# Fitting a minibinder to a terminase small subunit

The surface this binder covers is formed by helices of the terminase small subunit from Bacillota, and it mixes aliphatic, aromatic and polar side chains. The binder is a 91-residue helical miniprotein. Every structure and binding outcome here is a computed prediction, with no experimental measurement behind it.

Target sequence, possibly one domain of the protein: MSGLRLSEKQQQFVIEYIDCGDAQLAATRAGYGRNIQHRAEVLMSNPYIVREIARQQHLLEQATVIKGWYDYLQARKRGNHD

Starting binder: SSIEEKAKSLARELVRAADSDDEDANNALQERLDELAEEIEAEAADDEDEADAEGKRFIVAALRSLASNIGSESNKYVKKRIKKILREIED

Structure prediction before any mutation:
Amino acid sequence: MSGLRLSEKQQQFVIEYIDCGDAQLAATRAGYGRNIQHRAEVLMSNPYIVREIARQQHLLEQATVIKGWYDYLQARKRGNHD
Amino acid sequence: SSIEEKAKSLARELVRAADSDDEDANNALQERLDELAEEIEAEAADDEDEADAEGKRFIVAALRSLASNIGSESNKYVKKRIKKILREIED
Repeated sequence: MSGLRLSEKQQQFVIEYIDCGDAQLAATRAGYGRNIQHRAEVLMSNPYIVREIARQQHLLEQATVIKGWYDYLQARKRGNHD
Repeated sequence: SSIEEKAKSLARELVRAADSDDEDANNALQERLDELAEEIEAEAADDEDEADAEGKRFIVAALRSLASNIGSESNKYVKKRIKKILREIED
């Protein structure tokens, strides 16, 4: 993927959004103070921000899928022994 | 059993790789990945149920995707959460 760089404040918004799933709360936590509702809309309309959020969520999803698969293997094994 | 032990080993290498872009760490990760993927793919090849076989191939793809993208710069926004998930496999 390209070498696009988000500002530090934009990067913090991405971190907070991935954590809480709420654009207004994430913008607040990232330090956007004025017109938070509008600011959150602008941030979520930025294709570079949205693309980075999607990329990071994909990584997290892959780890979650792998953990679920491992848990399935463990549960099946325990069920066979008990 | 062998798959479970290899999955634990891979999880340890993924956590290590998450903190580093070191060539040696990446090579160790790929070696563990290849070992696990070969075993899972062998099970998929012997599966009578095509849906189960497809599921196993999906897991191999997820492992390869995560391993390719776990580097410290690529995962910086989700690093702590990914490491937490992977450490639960280690234990």

At the outset, binder helix 1 lies against the target's Trp69, Tyr70 and Leu73. Helix 3 follows the target from Leu59 to Trp69, and helix 4 reaches from target Gln11 and Ile15 across to Lys67. Each candidate is made from the best design so far and compared with it. Substitutions always refer to the binder.

## 1. Ile82Met

Ile82, in binder helix 4, packs against the target's Leu59, Leu60 and Ala63. Relative to the starting design, Ile82Met is likely to be highly detrimental to binding, and it is not kept. The candidate cannot be placed on the target with confidence, so its contacts are unknown. Methionine is also hydrophobic, but this patch may need the compact, branched shape of isoleucine.

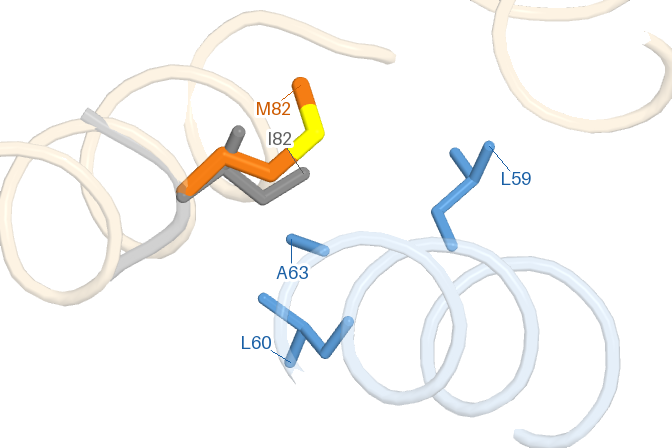
Ile82Met beside target Leu59, Leu60 and Ala63, with the old side chain gray, the new one orange and target residues blue, as in all the close-ups. Throughout, dashed lines are the polar contacts of just the one model drawn; some don't hold up in repeat predictions, and the text doesn't count them.

## 2. Asn75Ser

Binder Asn75, in the loop before helix 4, only grazes target Gln56 and Leu59. Predicted binding of the Asn75Ser variant is severely impaired, and it is discarded. No reliable binding arrangement emerges. Such light contacts do not explain so large a loss, though asparagine may help to shape the loop.

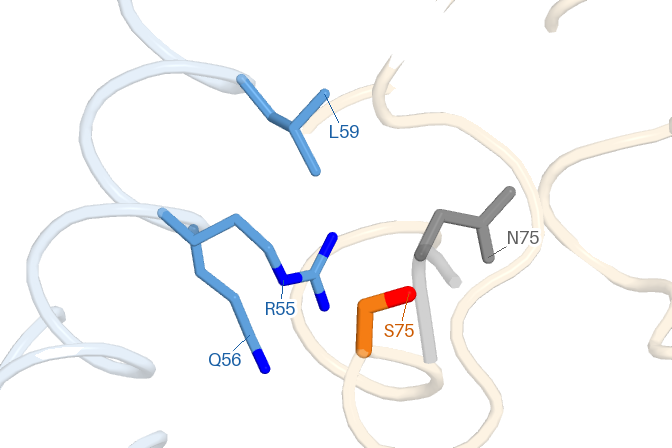
Asn75Ser with target Arg55, Gln56 and Leu59.

## 3. Ala7Leu

Ala7, in binder helix 1, rests on the target's Trp69 and Tyr70. Ala7Leu merits a look because it impairs predicted binding, so alanine stays. Leucine keeps both aromatic contacts and adds target Ile66, and binder Arg81 gains a salt bridge to target Asp19. However, binder Ser74 loses its backbone hydrogen bonds with target Arg55 and Gln56. The extra bulk may nudge the binder enough to disturb that distant loop.

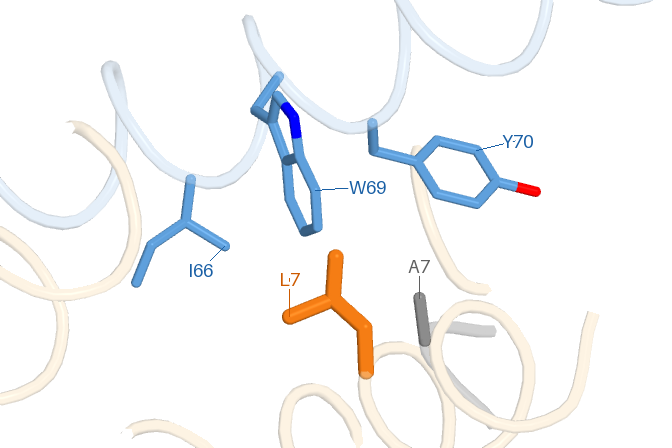
Ala7Leu with target Ile66, Trp69 and Tyr70.

## 4. Glu4Asp

Glu4, also in binder helix 1, packs against target Leu73. Think of Glu4Asp as a major downgrade to predicted binding, and one that is not carried forward. The modelled position of the binder becomes uncertain. Aspartate preserves the charge but is shorter and less favorable in a helix, so reach or helix stability may be what is lost.

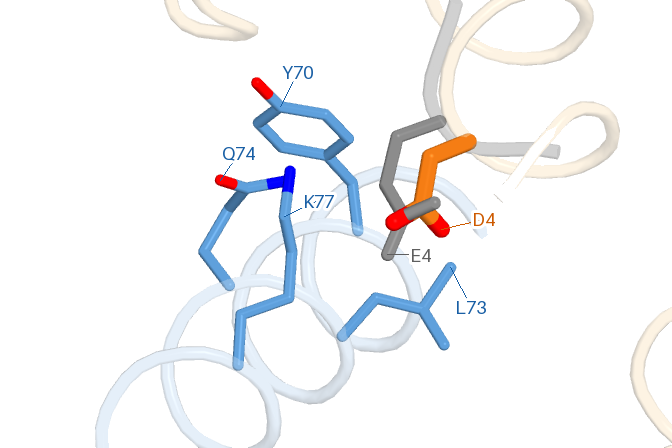
Glu4Asp with target Tyr70, Leu73, Gln74 and Lys77.

## 5. Glu73Leu

Binder Glu73, in the loop between helices 3 and 4, makes no lasting contact with the target. Glu73Leu is likely to benefit binding, and this candidate becomes the best design so far.

The new leucine packs against target Gln56 and Leu59, and the binder shifts on the surface. In helix 1, Glu4 and Lys8 gain hydrogen bonds involving backbone with target Tyr70, while Ile3 and Ala7 lose aromatic contacts. A plausible reason for the gain is that a nonpolar side chain can cover the target's Leu59, where a charged one would be costly to bury.

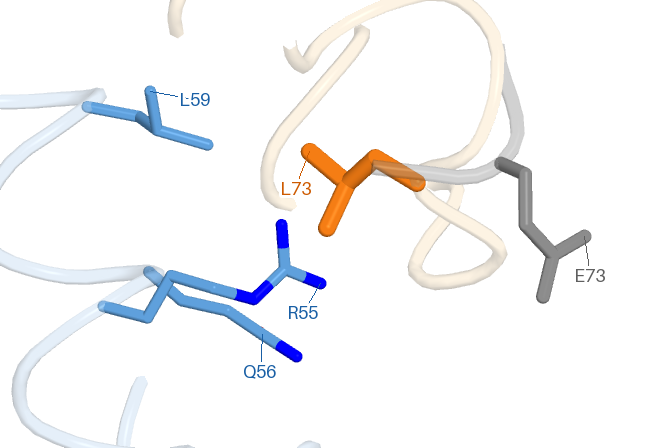
Glu73Leu with target Arg55, Gln56 and Leu59.

## 6. Tyr77Arg

In the shifted complex, Tyr77 of binder helix 4 packs against target Ile15. In binding terms, the Tyr77Arg variant is predicted to be improved, and it is carried forward.

Arginine keeps the Ile15 contact and adds salt bridges to target Glu16 and Asp19. It appears to suit both parts of this site, with a hydrocarbon stem for the isoleucine and a positive tip for the neighboring acids. Helix 1 readjusts, losing its recent hydrogen bonds to target Tyr70.

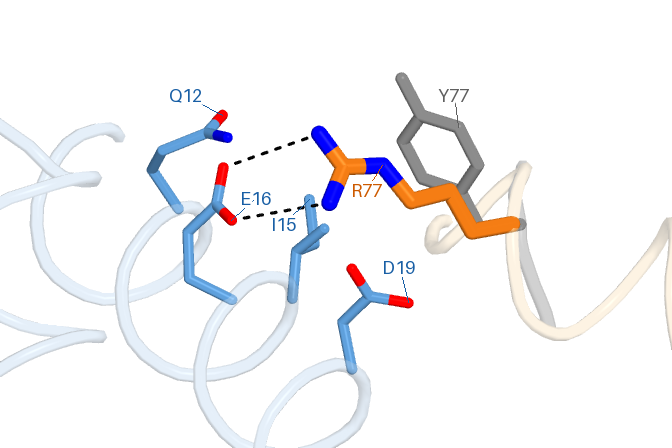
Tyr77Arg with target Gln12, Ile15, Glu16 and Asp19.

## 7. Lys56Thr/Asn75Ser

Lys56, in binder helix 3, has no persistent target contact. Binder Asn75 now packs against target Ile15 and Gln56 and hydrogen-bonds to the latter. The pair is instructive because it sharply impairs predicted binding, and neither substitution is kept.

Thr56 only brushes target Trp69, while Ser75 retains Ile15 but loses Gln56. The earlier result for Asn75Ser alone makes serine the likelier cause, although a contribution from threonine cannot be excluded.

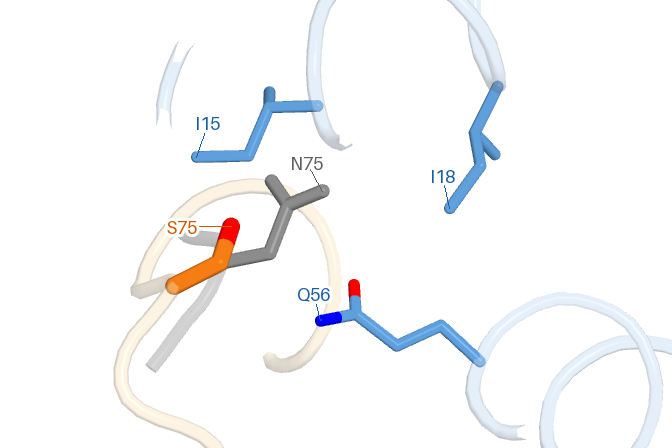
The Asn75Ser substitution of this pair, with target Ile15, Ile18 and Gln56.

## 8. Asp52Glu

Asp52, in binder helix 3, does not consistently touch the target. Regard Asp52Glu as roughly neutral for predicted binding, leaving the best design so far unchanged. Glutamate makes no sustained contact either, and a slightly longer acid away from the interface presumably has little to alter.

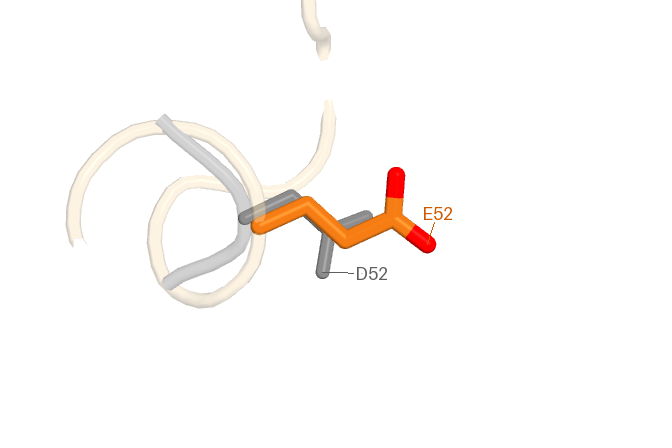
Asp52Glu, with no target residue near enough to be drawn.

## 9. Asn75Asp

Binder Asn75 packs against target Ile15 and Gln56, with a hydrogen bond to Gln56. Compared with the best design so far, Asn75Asp is likely to be very detrimental to binding, and asparagine is retained.

Aspartate gives up those contacts and forms a salt bridge with target Arg55, but it also lies near the like charge of target Glu52. Elsewhere, binder Ser65 loses its hydrogen bond to target Gln62. Repulsion may contribute, yet uncharged serine also fares badly, which suggests that the asparagine amide itself matters.

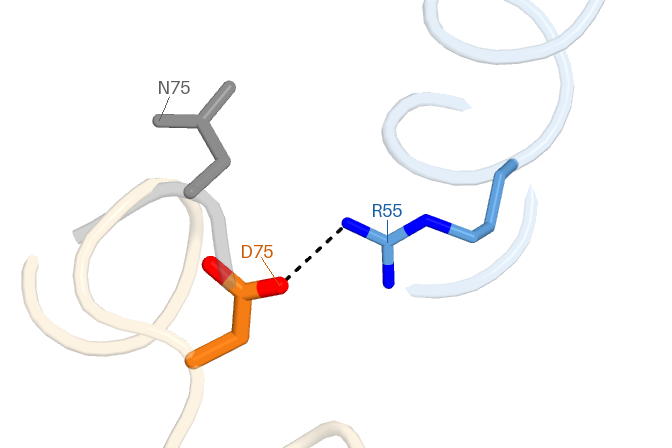
Asn75Asp with target Arg55, the old binder superimposed on the new pose.

## 10. Ile89Met

Binder Ile89, just beyond helix 4, packs against target Ile66, Lys67 and Tyr70. Predicted binding of the Ile89Met variant is essentially unchanged, so isoleucine stays. Methionine touches the same residues. The exchange that is so costly at binder position 82 is tolerated here, perhaps because the end of the chain has more freedom to adjust.

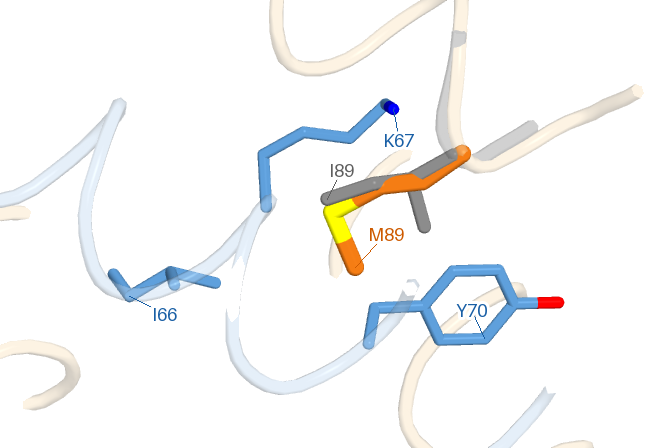
Ile89Met with target Ile66, Lys67 and Tyr70.

## 11. Ser65Asn/Ile85Thr

Ser65, in binder helix 3, hydrogen-bonds to target Gln62, and Ile85, in helix 4, packs against target Ala63 and Lys67. This pair deserves attention because it improves predicted binding, and both substitutions enter the best design so far.

Asn65 keeps the hydrogen bond and now also packs against Gln62. Thr85 preserves the contacts of isoleucine with a smaller, more polar side chain, which may suit a spot beside a lysine. Binder Glu4 and Lys8 regain their hydrogen bonds with target Tyr70. Neither substitution is tested alone, so the credit belongs to the pair.

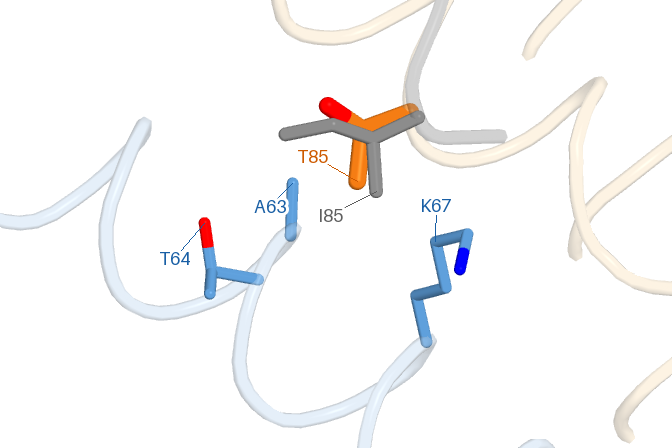
The Ile85Thr substitution of this pair, with target Ala63, Thr64 and Lys67.

## 12. Arg77Val

Binder Arg77 packs against target Ile15 and forms salt bridges with Glu16 and Asp19. Think of Arg77Val as a downgrade to predicted binding, so arginine remains. Valine still touches Ile15, and binder Val78 picks up target Gln56, but the salt bridges are gone. Hydrophobic contact alone seems unable to make up for them.

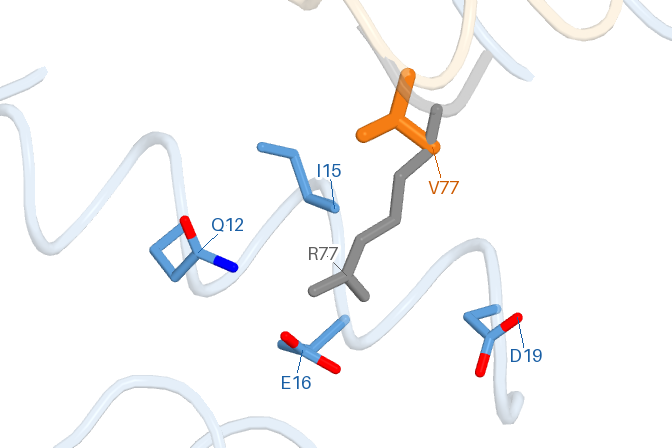
Arg77Val with target Gln12, Ile15, Glu16 and Asp19.

## 13. Ile59Ala/Asn75Ser

Ile59, in binder helix 3, packs against target Ile66 and Trp69, while binder Asn75 contacts target Ile15 and Gln56. Relative to the best design so far, Ile59Ala/Asn75Ser is likely to be detrimental to binding, and it is set aside.

Ala59 reaches only Trp69 and Ser75 only Ile15, and helix 1 loses its hydrogen bonds to target Tyr70. Both smaller side chains give up contacts, but since Asn75Ser is unfavorable by itself, the effect of Ile59Ala remains unknown.

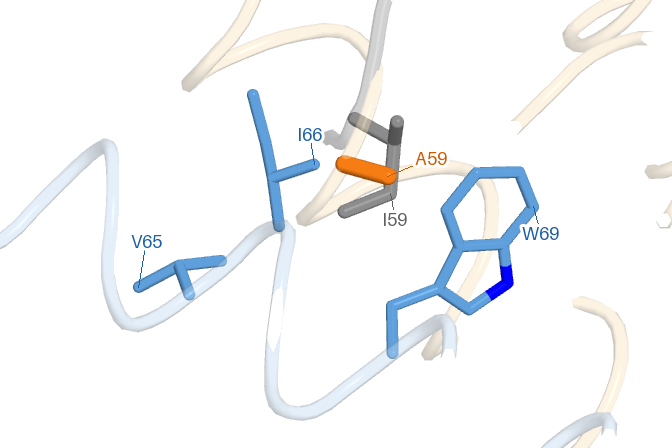
The Ile59Ala substitution of this pair, with target Val65, Ile66 and Trp69.

## 14. Arg77Trp

Binder Arg77 spans target Ile15 and the acidic Glu16 and Asp19. As for binding, the Arg77Trp variant is predicted to be impaired, and it is not kept. Tryptophan packs against Ile15, and binder Val78 again gains target Gln56. The large ring has no charge to offer the acids, so size is apparently no replacement for the salt bridges.

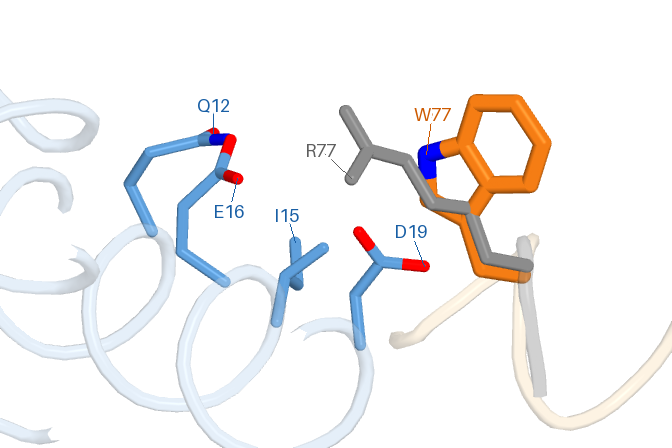
Arg77Trp with target Gln12, Ile15, Glu16 and Asp19.

## 15. Arg77Tyr

This candidate restores the starting residue in place of binder Arg77, which contacts target Ile15, Glu16 and Asp19. The reversal is informative because it weakens predicted binding, and arginine stays. Like valine and tryptophan, tyrosine keeps Ile15 but forms no salt bridge. Agreement among such different shapes points to positive charge as arginine's advantage.

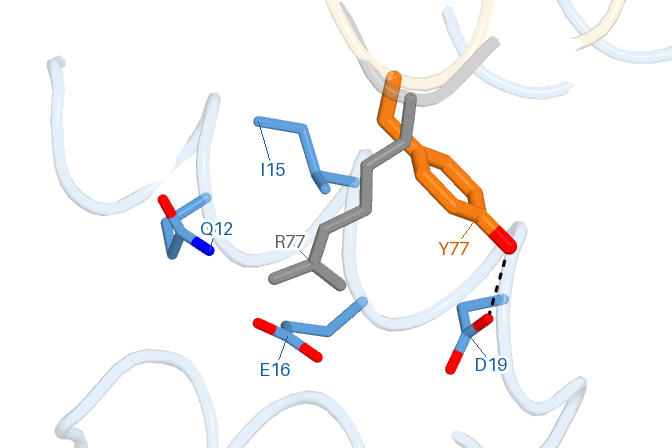
Arg77Tyr with target Gln12, Ile15, Glu16 and Asp19.

## 16. Glu4Met/Leu73Trp

Binder Glu4 packs against target Trp69 and Leu73 and has a backbone hydrogen bond with Tyr70. The binder's own Leu73 packs against target Gln56 and Leu59. Consider Glu4Met/Leu73Trp a steep downgrade to predicted binding, with neither substitution retained.

Met4 touches target Tyr70, Leu73 and Gln74, but both it and binder Lys8 lack the hydrogen bonds to Tyr70. Trp73 keeps target Leu59 and loses Gln56. The ring may be too bulky for the loop, or position 4 may need glutamate in particular; the pair cannot separate these explanations.

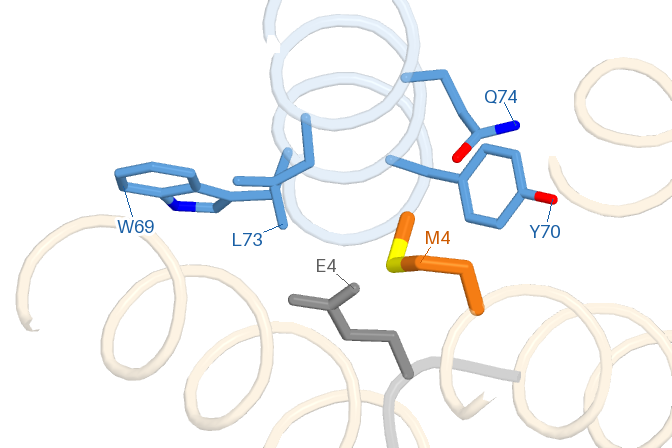
The Glu4Met substitution of this pair, with target Trp69, Tyr70, Leu73 and Gln74.

## What the target wants from a binder

The best design overall is candidate 11, which carries Ser65Asn/Glu73Leu/Tyr77Arg/Ile85Thr. It is predicted to bind far better than the starting design, and its interface is modelled with confidence.

Final binder: SSIEEKAKSLARELVRAADSDDEDANNALQERLDELAEEIEAEAADDEDEADAEGKRFIVAALRNLASNIGSLSNKRVKKRIKKTLREIED

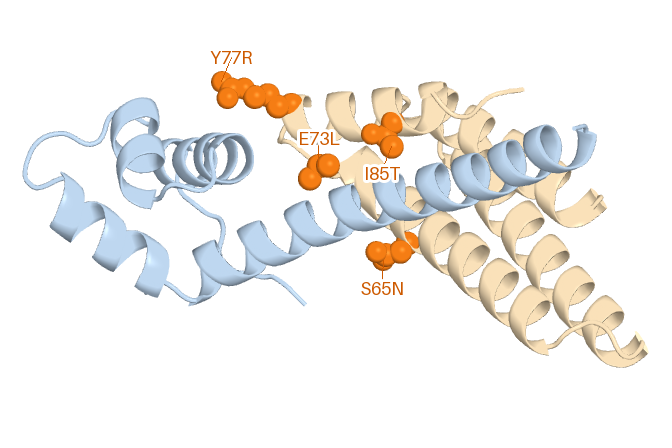
The whole final complex, with the target pale blue, the binder pale orange and side chains that differ from the start shown as orange spheres.

The predictions favor a hydrophobic center over the target's Leu59, Leu60, Ala63, Ile66 and Trp69. Binder Ile59, Leu63, Leu66, Ile82 and Leu86 supply it, and Leu73 extends it toward target Gln56. Shape appears to matter at binder position 82, where isoleucine is preferred to methionine, while position 89 accepts either.

Around this center, the predictions favor specific polar partners. Binder position 77 does best with arginine, which covers target Ile15 and pairs with Glu16 and Asp19. Position 75 prefers asparagine, whose amide meets target Gln56. Asn65 and Thr85, facing target Gln62 and Lys67 respectively, are supported as a pair. Helix 1 fares best with Glu4 and a small Ala7 near the target's Trp69 and Tyr70.

On the same computed evidence, the binder should avoid serine or aspartate at 75, uncharged replacements at 77, aspartate at 4, leucine at 7, and methionine at 4 combined with tryptophan at 73. An added contact or salt bridge is not enough by itself, since it can come at the expense of others across the interface.